The target was adenosylcobinamide kinase/adenosylcobinamide-phosphate guanylyltransferase from Bacillota: MIMITGGSFQNKTAYAMKATGLTESDIIDGAVCTAKDALEAKGIRNYHTLVKRIFMSGEDPLAFTEKLCKASAEAIIMDETGSGIVPIDKNDRLIREAVGRCGCIIAQNCHTVVRVCCGIPTIIKGAEK

The starting binder was a nanobody of 125 residues: QVQLVESGGGSVQAGGSLRLSCAASGQTDSIRKAGWFRQAPGKEREGVAALLIVLGVTYYADSVKGRFTVSLDNAKNTVYLQMNSLKPEDTALYYCAAAKRASSLRPRPSEYDYWGQGTQVTVSA

Predicted complex (target, then binder):
Amino acid sequence: MIMITGGSFQNKTAYAMKATGLTESDIIDGAVCTAKDALEAKGIRNYHTLVKRIFMSGEDPLAFTEKLCKASAEAIIMDETGSGIVPIDKNDRLIREAVGRCGCIIAQNCHTVVRVCCGIPTIIKGAEK
Amino acid sequence: QVQLVESGGGSVQAGGSLRLSCAASGQTDSIRKAGWFRQAPGKEREGVAALLIVLGVTYYADSVKGRFTVSLDNAKNTVYLQMNSLKPEDTALYYCAAAKRASSLRPRPSEYDYWGQGTQVTVSA
């Protein structure tokens, strides 16, 4: 499984497809998909939005992410979070923390983690010791 | 359709070096992962090294780490396996393989779509 993160959506998904050979139809949108569809998908974009939706539904996004890493996913695409102003709203702070912790779970279960900045991919995890 | 042709096998004394080549032809733009496998007589085929072509990430089996290096020449559509400090236990039939998907790093035979014919490497004590 690989993780693609960074600030650019369009470049992240295209890069994930190029790197893995996954097609557009293999990748579902975390902004609108069901939790069941995510567990069956080979690729998931906007995963940070799926985490928010799970949190707002009263479910545990960390437990869901642990389950997802053992399922069918080959690529997880999510935006970097935690840059900028810390939210005042309590739920937004909790969501920001949940997204960050889910990102760490995903990264630990990936053989490769790529950060895309200004369309430039950088491998931040990609070699075993 | 992709065809893979290995070359560079042969006999060498322990401590020696060989470089295997795997030339790819056909629809090579669809390839995302290259791998090297080996099979000694009476043993299972094992993954030796892998290269994720777009990512540039490599994998090596523990038995060859630090001695073997996989590389790619895109202009020639050729993958190399540089084998240094060879040991008698490296004696095997070596296979090049290619895959259209790069979902996993460790080379598993079932994940590879195209296979070469194999080239013999023999390391004498």

The site combined a helical stretch of the target, around K18, A19 and T20, with strand residues such as T112 and loop residues including L22, E74 and H111. The nanobody met it with all three binding loops: R32 in CDR1, V54 and L55 in CDR2, and R101, A102, S103 and L105 in CDR3. Numbering runs sequentially along each chain and follows no antibody scheme.

All structures and binding outcomes here were predicted by computation, not measured in experiments. Each round was compared with the best design so far, called the baseline.

Round 1 made the swaps R32P and L55W in the nanobody. R32 had hydrogen-bonded to the backbone of target K18, while L55 lay against target Y15, A19 and T112. The modelled interface deteriorated sharply, and the binder could no longer be placed reliably. Proline cannot donate that hydrogen bond, and tryptophan may have been too bulky, so either swap could have been responsible.

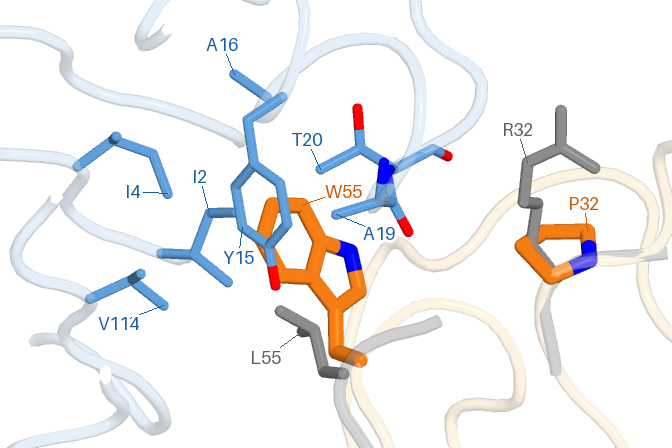
R32P and L55W are overlaid on the earlier pose near target Y15, A19 and V114, with old side chains gray, new ones orange and target residues blue. Only one of the repeated predictions is pictured each time, with dashes for its possible hydrogen bonds; the text goes by what most predictions agree on, which may be fewer bonds.

Round 2 tried R101H alone. The arginine had rested against target G21 and L22 and formed a salt bridge with E74, despite the nearby positive charge of target K42. This variant was a far poorer predicted binder, with no dependable binding geometry. Histidine is shorter and mostly neutral, so it probably could not replace the charge pairing.

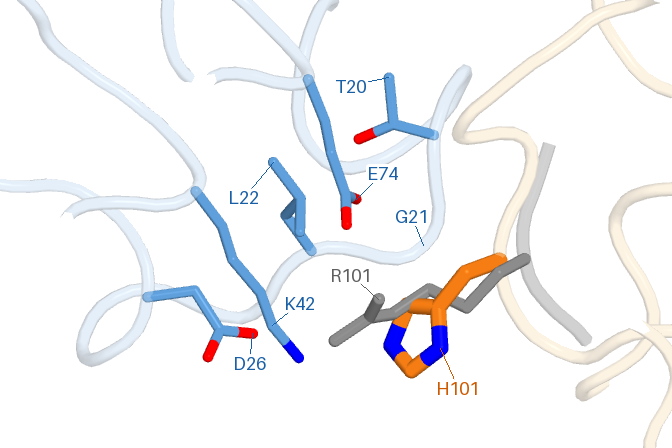
R101H is shown with target G21, L22, D26, K42 and E74.

Round 3 paired R101V, at the position bridging to target E74, with S104R, where serine had only grazed target H111. The modelled interaction got weaker. V101 made little contact with its surroundings, and R104 still only brushed H111. Elsewhere, binder L55 left target T112, and binder S103 lost a backbone hydrogen bond to target M1. The missing salt bridge was a plausible cause, though the contacts did not explain why this pair cost less than histidine alone.

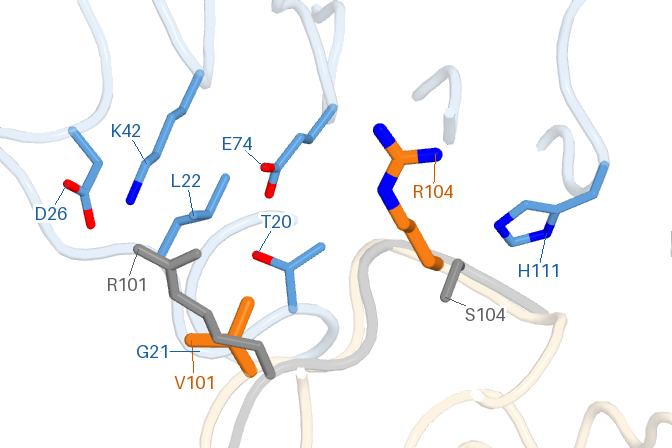
R101V and S104R appear with target T20, L22, E74 and H111.

Round 4 introduced two acids, L55D and R101E, replacing the leucine beside target Y15 and A19 and the arginine paired with target E74. The result was a much poorer predicted binder whose position on the target was uncertain. Burying aspartate against a largely nonpolar surface is costly, and glutamate may have repelled E74 even with the target's K42 close by.

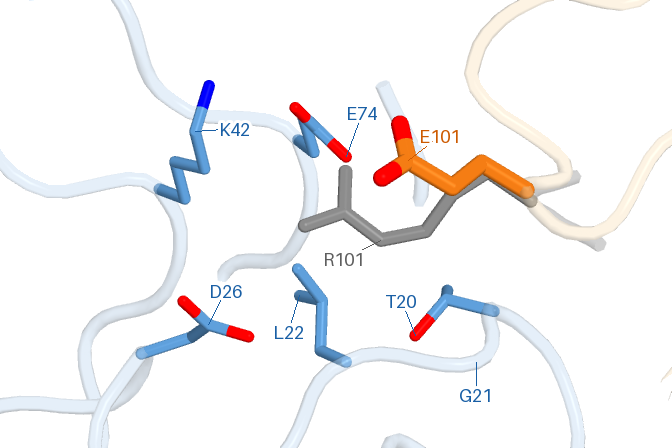
R101E is overlaid on the earlier pose beside target D26, K42 and E74.

Round 5 changed the same nonpolar contact and salt bridge with L55R and R101K. The modelled interaction became far weaker, and no convincing complex emerged. Lysine kept the charge but lacked arginine's broad, forked hydrogen-bonding group. The new charge at binder position 55 could equally have done the damage, so lysine could not be judged separately.

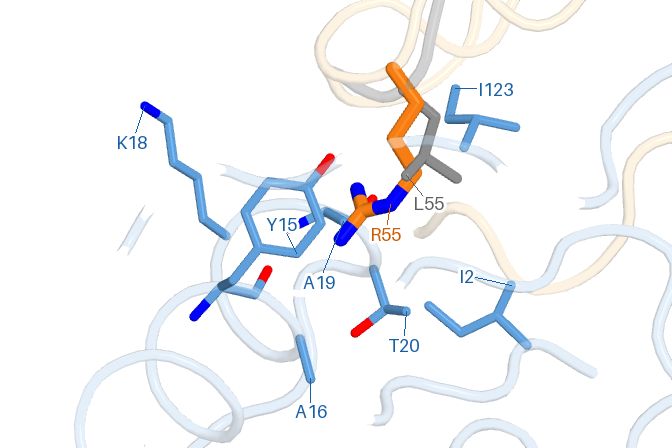
L55R is superimposed on the earlier pose near target I2, Y15, A19 and I123.

Round 6 combined V54I and R101L. V54 had nestled against target K18 and A19, and R101 had reached target L22 and E74. The modelled interface deteriorated severely, leaving the binding arrangement unresolved. Leucine offered no charge to pair with an acid, and the extra carbon of isoleucine may have crowded the target helix.

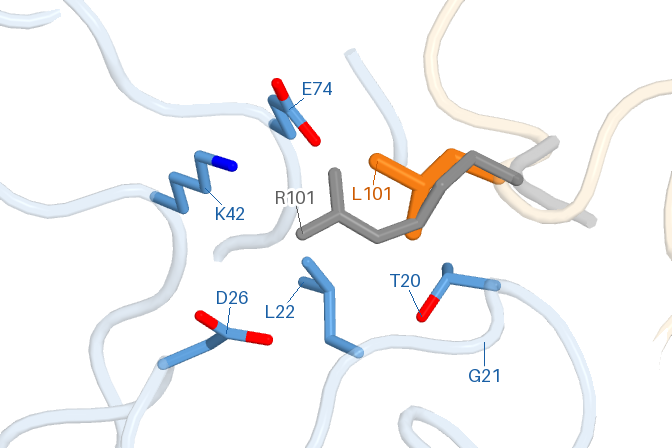
R101L is drawn among target G21, L22, K42 and E74.

Round 7 made the swaps S103T and L105R, still on the starting design. S103 had touched target E74 and used its backbone to hydrogen-bond with target M1 and H111, while L105 leaned on H111. The modelled interaction got stronger, and this variant became the baseline.

T103 gave up the M1 bond but kept the one to H111, hydrogen-bonded to E74, and gained contact with target T20 and L22. Threonine carries a methyl group beside its hydroxyl, which likely suited this partly polar, partly nonpolar spot. R105 stayed against H111 and reached further, bonding to the backbone of target G126 and forming a salt bridge with target E128, neither of which a leucine side chain can do. Binder R101 meanwhile lost contact with target G21. This round alone could not divide the credit between the swaps.

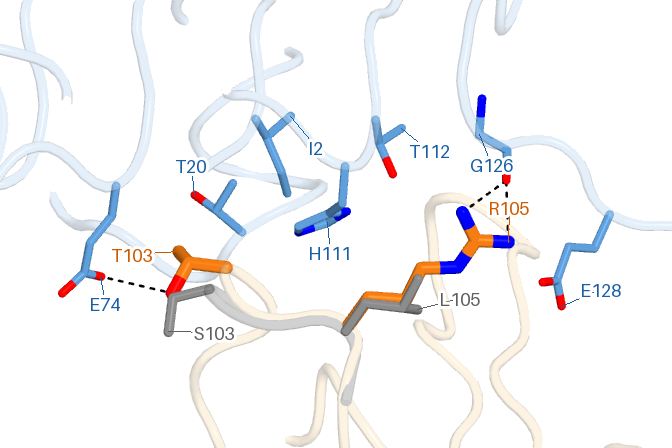
S103T and L105R are shown with target T20, E74, H111, G126 and E128.

Round 8 tried L55I with R106K. In this baseline L55 touched target Y15 and A19, and R106 had no lasting contact with the target. The variant was a better predicted binder, so both swaps were carried forward.

I55 left Y15, kept A19, and settled against the target's strand residues I2, T112, V114 and I123. Binder V57 also met I123, while binder R105 gained a hydrogen bond to the backbone of target H111 and lost some close contact with E128. K106 found no steady partner. Isoleucine branches nearer the backbone than leucine, and that shape probably fitted the hydrophobic strand surface better, although an indirect effect of K106 was not excluded.

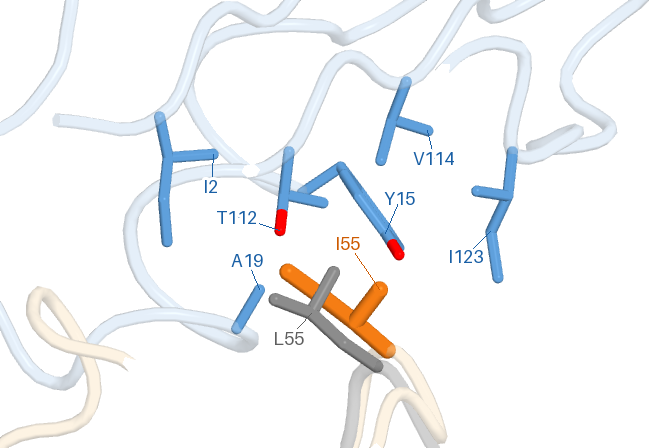
L55I is shown amid target I2, Y15, A19, T112, V114 and I123.

Round 9 made the single swap I55Q, at the residue lying on target I2, A19, T112, V114 and I123. The modelled interaction weakened greatly, and the nanobody had no trustworthy placement. Glutamine's amide would have had to shed water while finding few hydrogen-bond partners, which suggested that this patch needed a hydrophobic side chain.

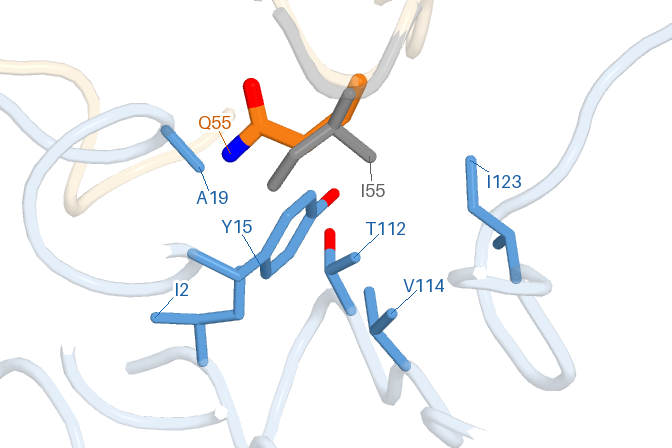
I55Q appears beside target I2, A19, V114 and I123.

Round 10 brought in V54W and T103K. Valine had sat against target K18 and A19, and threonine among target T20, L22 and E74. A far poorer predicted binder resulted, without a well-defined complex. Lysine might in principle have paired with E74, but both new side chains were considerably larger, and one or both may have lacked room.

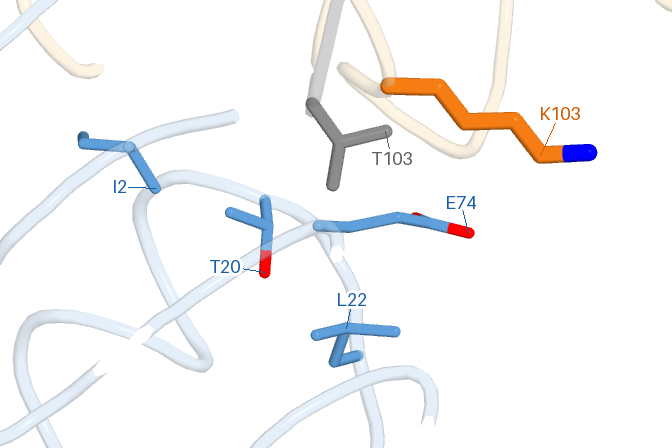
T103K is drawn with target I2, T20, L22 and E74.

Round 11 applied T103S, removing just a methyl group from the residue that touched target T20, L22 and E74. The modelled interface deteriorated markedly. Serine kept the hydrogen bonds to target E74 and H111 and recovered the one to M1, but lost T20 and L22. Binder R101 lost a salt bridge that it had by then formed with target D26, and binder R105 lost its bond to the H111 backbone, although binder R32 gained contact with target G21. This swap isolated the value of threonine, whose methyl likely filled a small space and steadied the surrounding CDR3 loop.

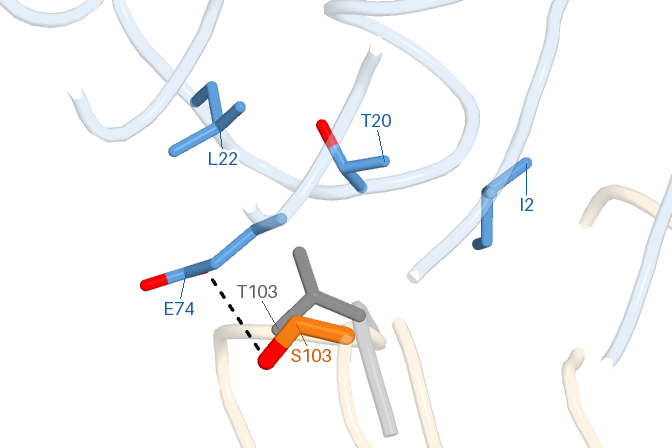
T103S is shown next to target I2, T20, L22 and E74.

Round 12 combined I55L with R101S. I55 had covered the target's strand patch, while R101 lay along target L22 and paired with D26. The modelled interaction got much weaker. Leucine touched only target Y15 and A19, serine scarcely reached target T20, and binder V57 came away from target I123. Losing the strand contacts and losing the salt bridge probably both contributed, in unknown shares.

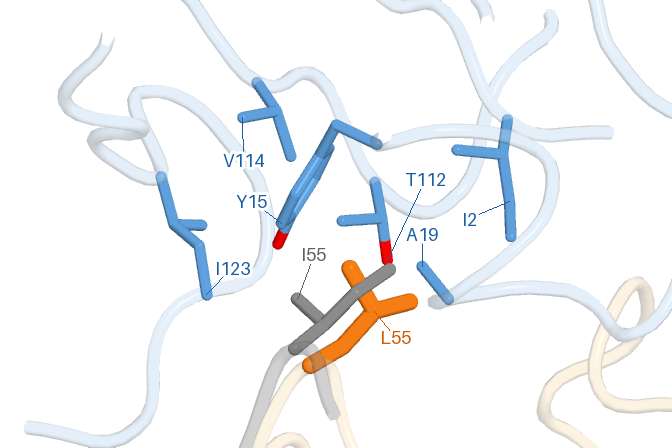
I55L appears with target I2, Y15, A19, V114 and I123.

Round 13 tested V57Y, where valine had rested on target I123. The variant was a much poorer predicted binder and could not be positioned with any certainty. The aromatic ring may have been too large for this edge of the patch.

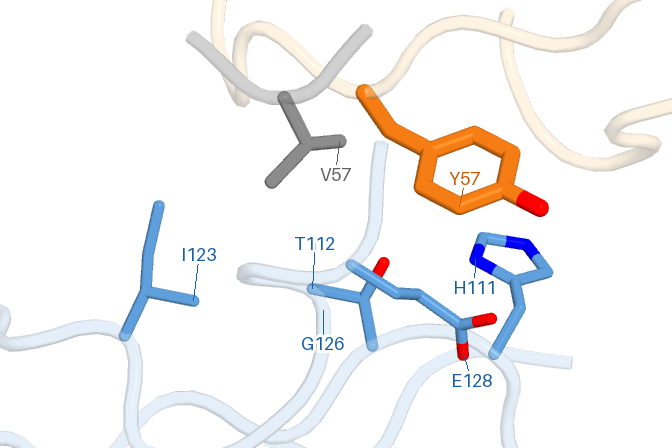
V57Y is drawn near target T112, I123, G126 and E128.

Round 14 tested Y59G, at a CDR2 tyrosine that had no consistent contact with the target. The modelled interface improved, and the swap joined the baseline. Glycine made no steady contact either, but the backbone of neighbouring T58 gained a hydrogen bond to target E128, and binder R105 gained one to target T112. Binder V57 lost its contact with target I123. The benefit therefore seemed indirect: removing the ring or freeing the backbone may have let CDR2 settle differently.

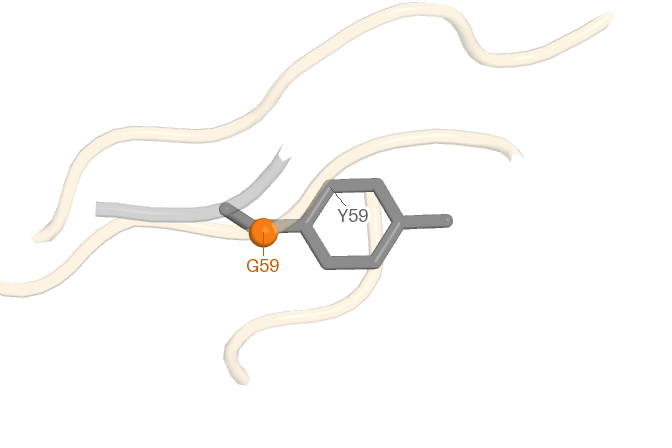
Y59G is shown with no target residue close enough to be drawn.

Round 15 made the swaps T58D and R105F. T58 had hydrogen-bonded to target E128, and R105 had formed a salt bridge with that same glutamate while bonding to target H111, T112 and G126. The modelled interaction was far weaker. D58 only skimmed target A127 and E128, and F105 merely lay against H111. Binder V57 picked up target I123 and G126, but binder I55 lost target I2 and V114. Aspartate was probably repelled by E128, and phenylalanine had no polar groups to replace arginine's network.

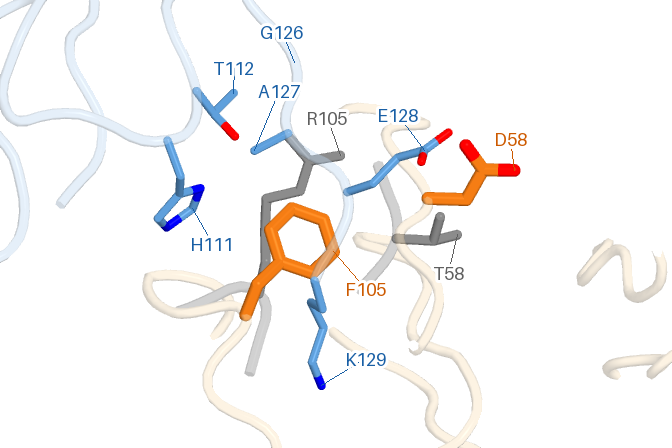
T58D and R105F appear with target H111, T112, G126, A127 and E128.

Round 16 paired V54S, at the contact with target K18 and A19, with R105Y, at the centre of the bonds to target H111, T112, G126 and E128. The modelled interface deteriorated greatly, with no clear docking arrangement. Serine offered less nonpolar surface, and tyrosine's lone hydroxyl was unlikely to stand in for a charged group with several hydrogen-bond donors.

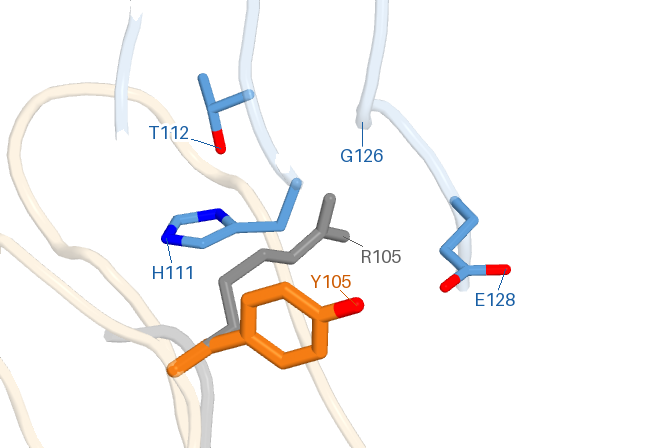
R105Y is shown beside target H111, T112, G126 and E128.

Round 17 combined R32Y and S104D. R32 had bonded to the backbone of target K18, and S104 lay at the fringe of target H111. This was a far poorer predicted binder, again lacking a reliable placement. Tyrosine may have missed the backbone bond, or aspartate may have been unwelcome at a site with several acids, but no contacts were available to decide.

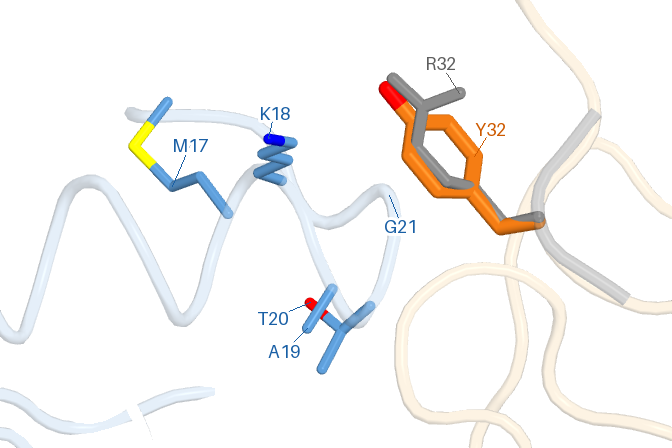
R32Y is overlaid on the earlier pose along target M17, K18, A19, T20 and G21.

The best design overall came from round 14 and carried L55I, Y59G, S103T, L105R and R106K. It was a far better predicted binder than the start, with a confidently modelled interface.

Its sequence was: QVQLVESGGGSVQAGGSLRLSCAASGQTDSIRKAGWFRQAPGKEREGVAALLIVIGVTGYADSVKGRFTVSLDNAKNTVYLQMNSLKPEDTALYYCAAAKRATSRKPRPSEYDYWGQGTQVTVSA

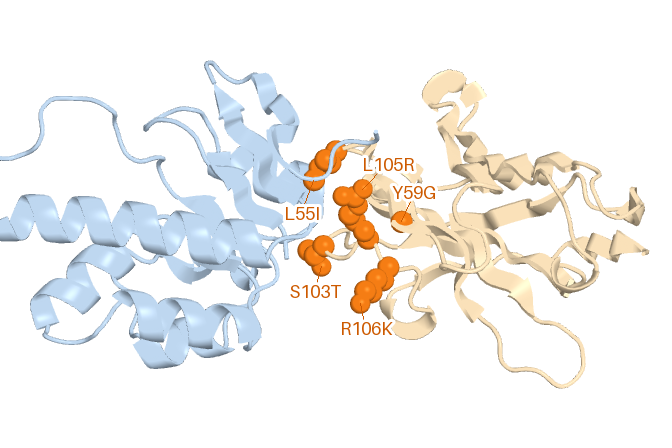
The whole final complex is shown with the target pale blue, the binder pale orange and the side chains that differ from the start as orange spheres.

Taken together, the predictions favored a compact hydrophobic contact from CDR2 and a largely polar network from CDR3. In CDR2, that meant isoleucine at 55 against target I2, V114 and I123, valine at 54 against the helix, and threonine at 58 bonding to target E128, with glycine at 59 apparently helping indirectly. In CDR3, it meant arginine at 101 reaching target D26, threonine at 103 between target T20, L22 and E74, and arginine at 105 engaging target E128 and the nearby backbone. Hydrogen bonds from binder R32 and A102 to the backbone of target K18 and T20, respectively, completed the interface.

The clearest things to avoid, each disfavored in the predictions as a single swap, were glutamine at binder position 55, tyrosine at 57, histidine at 101 and serine at 103. Paired swaps also argued, less decisively, against charge or great bulk at 55, an acid at 58, aromatic rings at 105, and replacing R32 or V54.